# Antibody Fv design against a clostridial NADH dehydrogenase

Target, NADH dehydrogenase from Clostridia (possibly a single domain): MDVLVCIGSSCHVRGSYEIMNNLKAMITEKDLDSQVQVKVAFCLGYCKAGVTIKVDEQLVTGVTKENLTEVFDEYVLKKVD

Starting Fv, numbered sequentially along its heavy (HC) and light (LC) chains: VH: QVQLQQPGTDLVKPGASVKLSCKASGYTYNAYEVHWVKQRPGQGLEWIGNINTEDDLINQNEKFKNKATLTVDKSSSTAYMHLSSLTSEDSAVYYCAITGDTDIYWGQGTTLTVSS VL: DIVMTQSQKFMSTSVGDRVSVTCKASQNVLDLVAWYQQKPGQSPKALIYSASERQSGVPDRFTGSGSGTDFTLTISDVQSEDLTEYFCEQYYDYPHTFGGGTKLEIK

Backbone model:
Amino acid sequence: MDVLVCIGSSCHVRGSYEIMNNLKAMITEKDLDSQVQVKVAFCLGYCKAGVTIKVDEQLVTGVTKENLTEVFDEYVLKKVD
Amino acid sequence: QVQLQQPGTDLVKPGASVKLSCKASGYTYNAYEVHWVKQRPGQGLEWIGNINTEDDLINQNEKFKNKATLTVDKSSSTAYMHLSSLTSEDSAVYYCAITGDTDIYWGQGTTLTVSS
Amino acid sequence: DIVMTQSQKFMSTSVGDRVSVTCKASQNVLDLVAWYQQKPGQSPKALIYSASERQSGVPDRFTGSGSGTDFTLTISDVQSEDLTEYFCEQYYDYPHTFGGGTKLEIK
């Protein structure tokens, strides 16, 4: 499973590096490092409401530090097993 | 196939302005960023700035703050860089590059000559 | 500005060899480094992004490694067409900055 985090200019303003670092920490905490890879996308768009990520082929928009746990549980943790 | 079309050459006089163009085609990105890069003969690459095609957000190297103005025309998929108050120091090859999902593509470059 | 230093401007190698081009950042840039190849009279061509990810269509003999401040582009089984110039770029922070370049030459 690949999770692409948008680091383009609009997503950078909205904290994409913090989102990326927190995702990596959650993956390591759940012992998923061999199953889930966090990668970078240069631009995914839709960054007005938050950071955009892409879980395999699915775009998830409006990601924030406040909703990241919910996003992780719904789009990453549920799909791993 | 992604292609970036830039005019091959432009010749201008000192003190004039020029508007360099970069037309993108063959991409499937919803949004992308256009970067501009300067390369003088025998010298390295120098990042001028970028513009996001979705929201027109610009980041620019402070060195070029009063030299370059970046715009995009979404209807024609064309990015522009306006260079003002040209001097011989502005003679260079100017590349555009786009960054989309995980890809980086470069235009062929425009050779700008500022000559009296 | 983040300084990207390619300490060797020229490197000598032979076809079939393995060669490593290095790049050092003046501060931590995570893995947000790209490597470019530029042949004379041509625009740069992207080889590697995110320090180790090959762009589509780039031969397997090009590999990238490193994180933080120290980055390496390794070319295994060097081909004659690889004897050209290579640049690193950091895109961690604005302005983006490039290394000064390393030109591979025949030994």

All structures and changes in binding described here were computed, not measured.

## The heavy-chain loops around target S9, S10 and C43

HC Y32W + HC N52D, applied to the starting design, yielded predicted binding about equal to the parent's. Both positions only grazed the target before and after, which may explain the tolerance. HC N59 and LC Y94 gained hydrogen bonds to target S9, and the backbone bond to target C43 passed from HC G100 to HC D101.

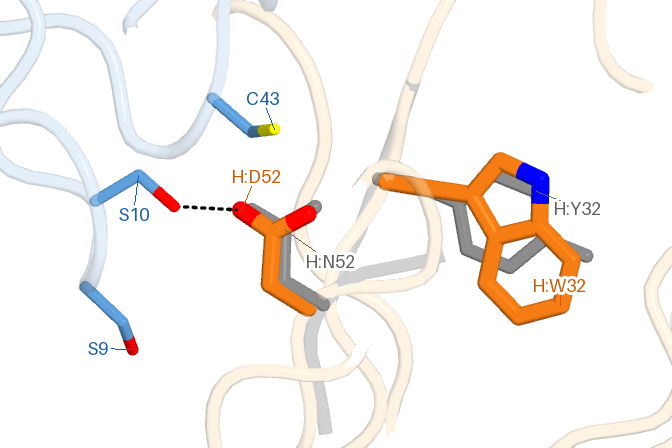
HC Y32W + HC N52D near target S9, S10 and C43, with old side chains in gray, new ones in orange and target residues in blue. Each close-up shows one of several predicted models, with close polar atoms joined by dashes; the description keeps to bonds found in a majority of the models.

The entry for HC N30T + HC L57R + HC D101G showed no real change in predicted binding. HC T30 gave up the hydrogen bond and packing with target Y46. HC R57 hydrogen-bonded to target S10 and lay against S9 and V13, but approached the like charge of R14. HC G101 lost the salt bridge to target K54 while bonding to the backbone of F42 and C43. Gains and losses may have cancelled.

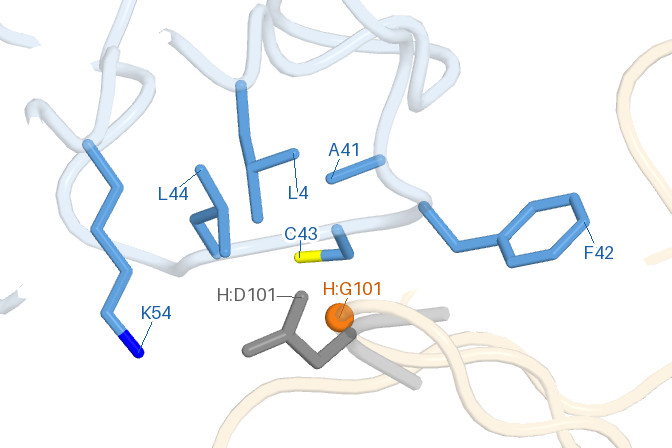
HC D101G beside target F42, C43 and K54.

Versus the parent, HC G100P + HC D101G + LC S50L was predicted to be the weaker binder. Proline has no backbone NH, and HC P100 lacked glycine's bond to target C43, although HC G101 made one. The K54 salt bridge went again. LC L50 settled against target V40, but LC L32 lost its packing there and on I7. Since HC D101G had been tolerated in other company, the other replacements were likelier causes.

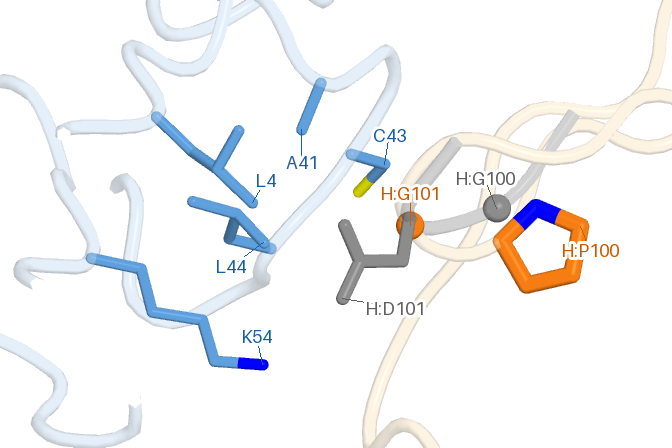
HC G100P + HC D101G near target A41, C43 and K54.

With HC N52L + HC L57A, modelled binding dropped sharply, and no reliable complex emerged. In the parent, HC N52 skirted target S9, S10 and C43, while HC L57 rested on the two serines. Placing a nonpolar group near their hydroxyls while shortening the side chain that covered them could have been costly.

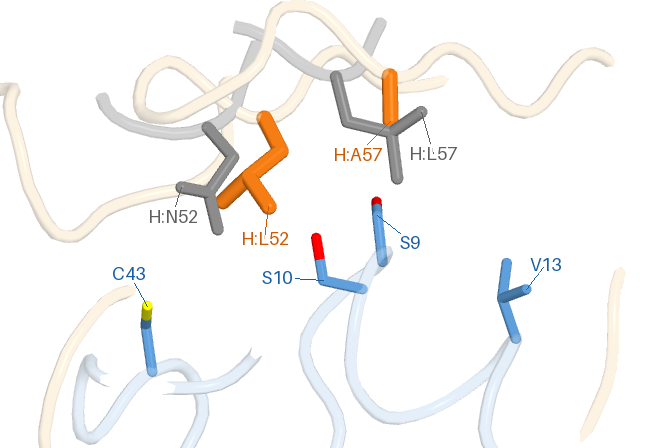
HC N52L + HC L57A with target S9, S10, V13 and C43.

## CDR-H3 and the light chain at target F42 and Y17

When HC D101N + LC Y49F + LC Y92R was introduced, the predicted complex was weaker. LC F49 still leaned on target F42, and LC R92 kept both the backbone hydrogen bond and the packing with target Y17. Neutral HC N101 retained backbone pairing but lost the K54 salt bridge. An earlier variant had tolerated that loss, so the contacts did not fully explain this one.

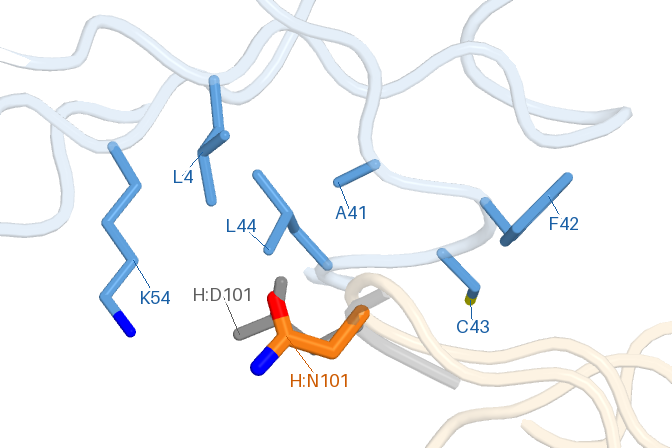
HC D101N beside target F42, C43 and K54.

HC G100I + HC D101E + LC Y92I yielded a looser predicted binder. HC E101 preserved the K54 salt bridge, took over the C43 backbone bond from position 100 and reached target L44. LC I92 kept its backbone bond to target Y17 but no longer packed against the ring. That loss, or a β-branched residue constraining CDR-H3, may have outweighed the added contacts.

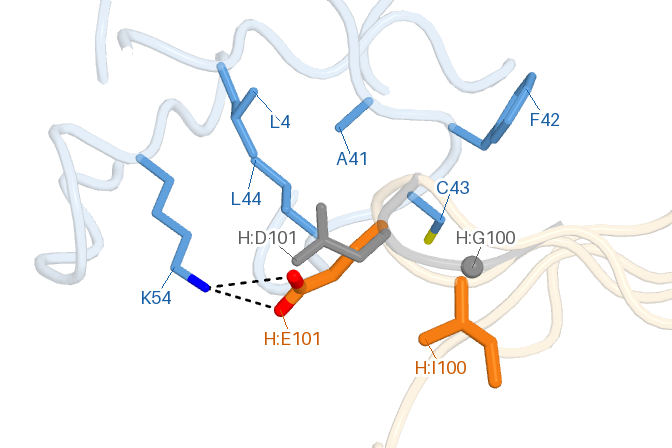
HC G100I + HC D101E near target F42, C43, L44 and K54.

HC G100Q + LC L32F + LC Y49I registered as a predicted improvement and became the parent. LC F32 kept leucine's contacts with target I7, Y17 and V40 and extended to M20, plausibly covering this hydrophobic patch more fully. LC I49 still packed on target F42, whereas HC Q100 lost glycine's backbone bond and only brushed F42 and C43. Elsewhere, HC Y29 engaged target C43 and L44, and HC N52 hydrogen-bonded to S10. No replacement could be credited alone.

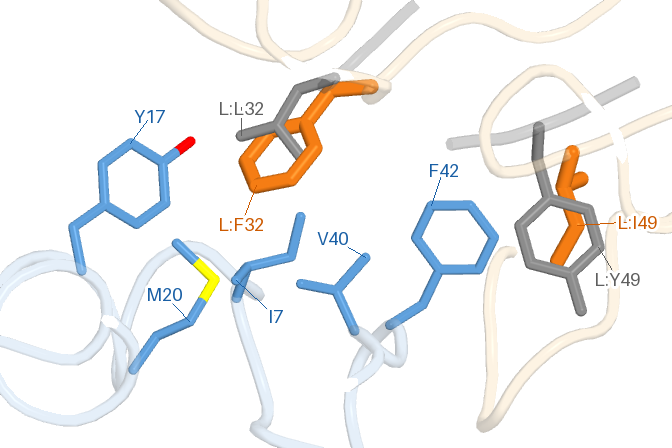
LC L32F + LC Y49I against target I7, Y17, M20, V40 and F42.

Against this new parent, HC A31M + HC I104S was predicted to bind more weakly. Methionine reached target G45 and Y46, where alanine had made little contact. Serine, however, abandoned isoleucine's packing on target F42. A small polar residue covers an aromatic ring poorly, which may have cost more than the methionine offered.

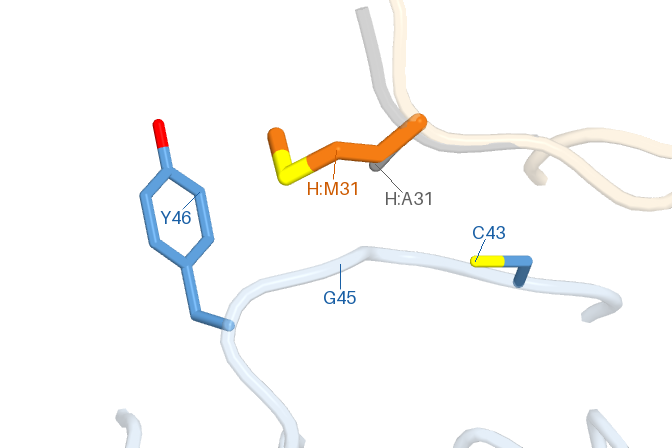
HC A31M near target C43, G45 and Y46.

## CDR-H2 and the patch around target I7 and M20

HC D55Y + LC F32W was tried next, and predicted binding fell steeply. Tyrosine traded aspartate's hydrogen bond to target S10 for packing on S10, C47 and K48 and bonds to the backbone of the latter two. Tryptophan touched the same residues as phenylalanine. HC E54 lost its bond to target C47, and HC Y29 its packing on L44. The bulkier rings may have disturbed the fit, but the contacts hardly accounted for so large a drop.

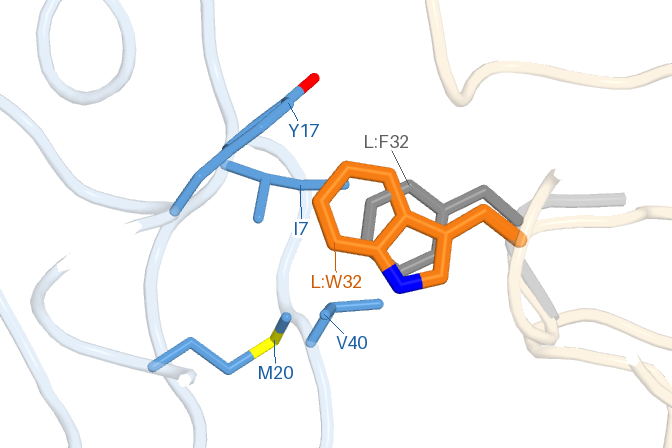
LC F32W against target I7, Y17, M20 and V40.

When HC N52R + LC L30F + LC F32Y was introduced, the modelled complex was much weaker and had no dependable geometry. A long, charged arginine replaced the asparagine bonded to target S10, a hydroxyl was added to the ring on the hydrophobic patch, and LC position 30 grew beside target M20. Crowding or a buried polar group could have been responsible.

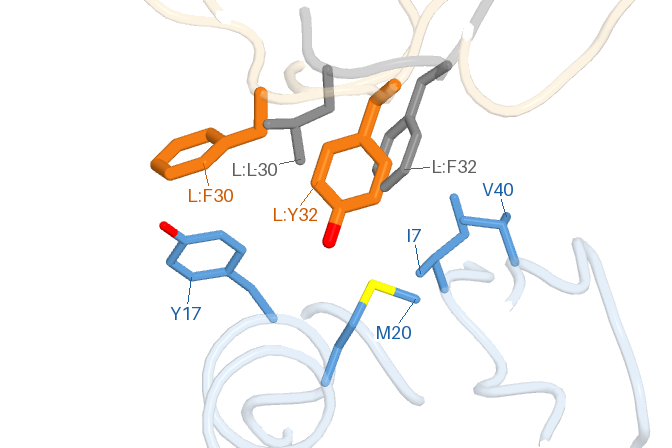
LC L30F + LC F32Y near target I7, Y17, M20 and V40.

HC L57H + LC F32L + LC Y94L gave a far looser binder in the prediction. Restoring leucine at LC position 32 forfeited the contact with target M20. HC H57 only skimmed target S10 and V13, where leucine had packed on S9 and S10, and LC L94 lost tyrosine's faint contact with target S9 and H12. Coverage thinned at all three sites, which probably added up.

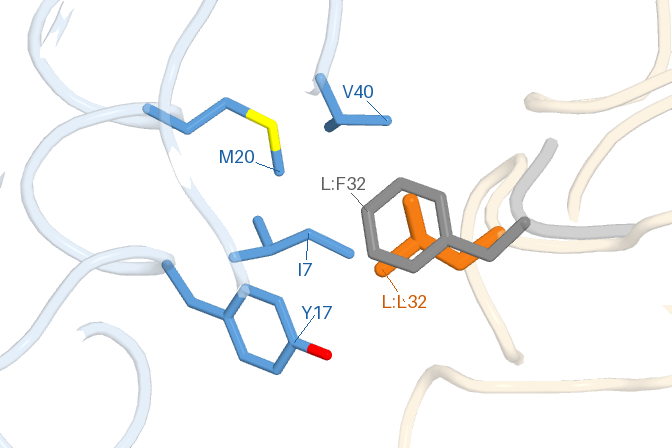
LC F32L against target I7, Y17, M20 and V40.

## The target's G45–C47 loop and the flanks of F42

The entry for HC E54R + LC Y91N was a large predicted regression, with no trustworthy binding mode. In the parent, HC E54 lay on target G45 and hydrogen-bonded to the backbone of Y46 and C47, while LC Y91 spanned target I7 and F42. Arginine cannot mimic a carboxylate as an acceptor, and asparagine offers little nonpolar surface, so either could have mattered.

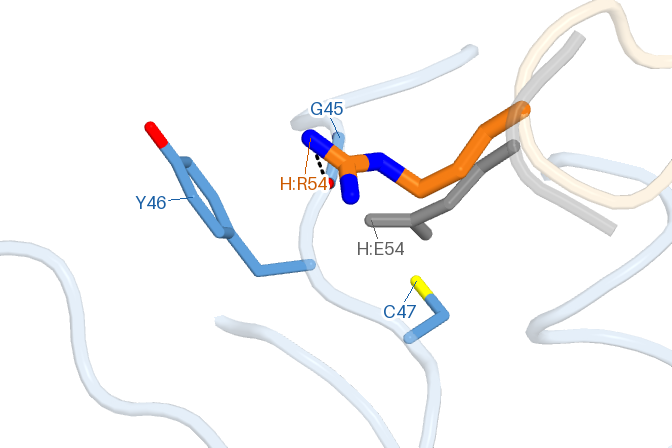
HC E54R beside target G45, Y46 and C47.

Compared with the parent, HC A31L + HC E54W was expected to be the poorer binder. Leucine packed on target G45 and Y46, and tryptophan on Y46 and K48, but glutamate's bonds to the loop backbone disappeared. HC Y29 also let go of target C43 and L44. Added hydrophobic bulk apparently did not make up for the hydrogen bonds.

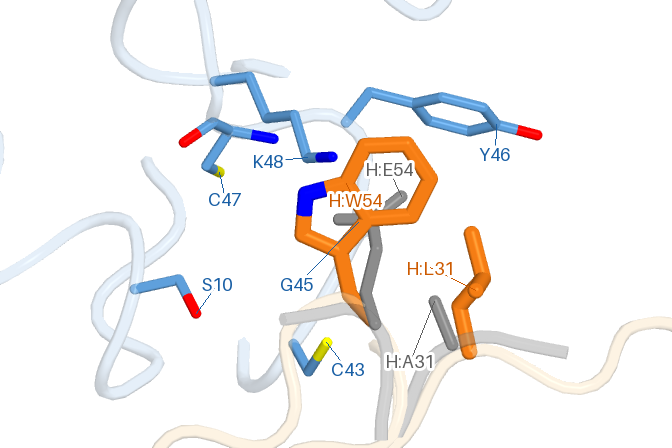
HC A31L + HC E54W around target G45, Y46, C47 and K48.

With HC E33L + HC T99Y + HC I104M, computed binding dropped heavily, and the Fv could not be placed with confidence. HC E33 had rested on target G8 and bonded to both the side chain and backbone of S9, which leucine's side chain cannot do. HC T99 and HC I104 had both packed on target F42, where a tyrosine may have been too large.

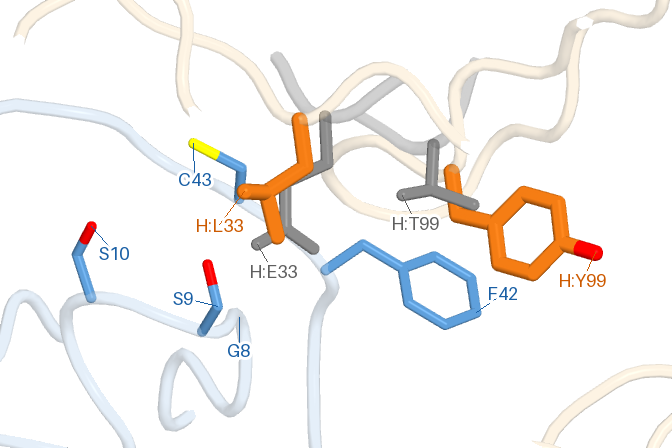
HC E33L + HC T99Y, laid onto the parent's pose, with target G8, S9, F42 and C43.

When HC Y29S + HC Q100F was introduced, the predicted complex was tighter, and both replacements were carried forward. Serine gave up tyrosine's bond to the target C43 backbone and its packing on L44. Phenylalanine, like glutamine, only brushed target F42 and C43. The contacts did not explain the gain.

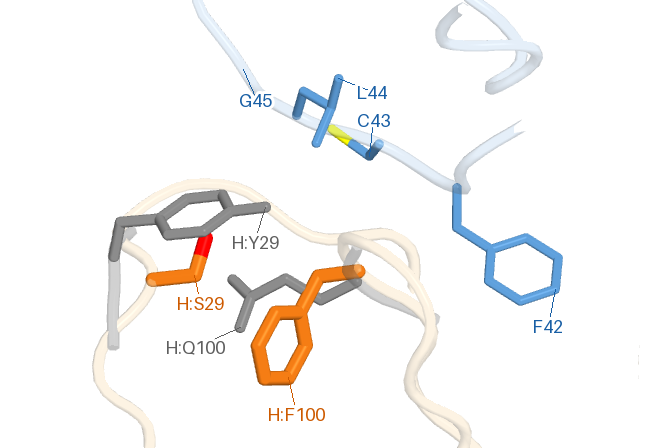
HC Y29S + HC Q100F near target F42, C43, L44 and G45.

## The interface as a whole

The best design differed from the start by HC Y29S + HC G100F + LC L32F + LC Y49I. It was predicted to bind better, with moderate confidence in its interface.

Final sequence: VH: QVQLQQPGTDLVKPGASVKLSCKASGYTSNAYEVHWVKQRPGQGLEWIGNINTEDDLINQNEKFKNKATLTVDKSSSTAYMHLSSLTSEDSAVYYCAITFDTDIYWGQGTTLTVSS VL: DIVMTQSQKFMSTSVGDRVSVTCKASQNVLDFVAWYQQKPGQSPKALIISASERQSGVPDRFTGSGSGTDFTLTISDVQSEDLTEYFCEQYYDYPHTFGGGTKLEIK

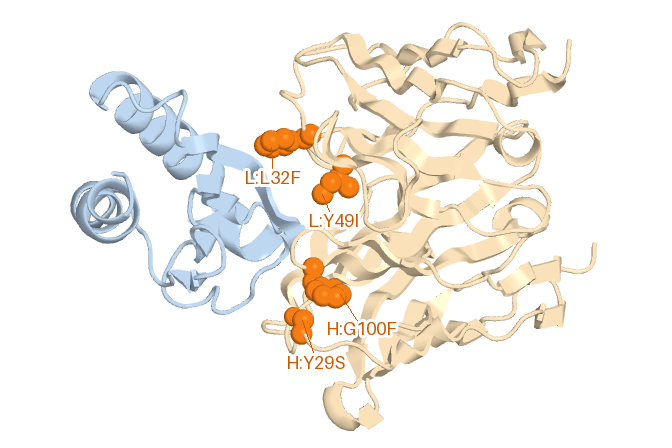
The final complex, with the target in pale blue, the binder in pale orange and side chains that differ from the start as orange spheres.

Every variant combined replacements, so the preferences at single positions remained inferences. The predictions favored hydrophobic cover for target F42, supplied by HC T99, HC I104, LC I49 and LC Y91. On the neighboring I7, Y17, M20 and V40 patch, they favored phenylalanine at LC position 32 over leucine, tyrosine or tryptophan, with LC Y92 against Y17.

At the target's loops, the predictions favored hydrogen-bonding side chains: HC E33 for S9, HC N52 and HC D55 for S10, and HC E54 for the Y46 and C47 backbone, with HC L57 covering the serines. HC D101 paired with the backbone of target F42 and C43. Its salt bridge to K54 appeared dispensable in one variant, and LC E53 formed another with target K39.

The predictions disfavored variants with bulky or nonpolar replacements at those loop hydrogen bonds, small polar residues against target F42, proline or isoleucine at HC position 100, or larger residues at HC position 31. Extra contacts alone were a poor guide to predicted binding.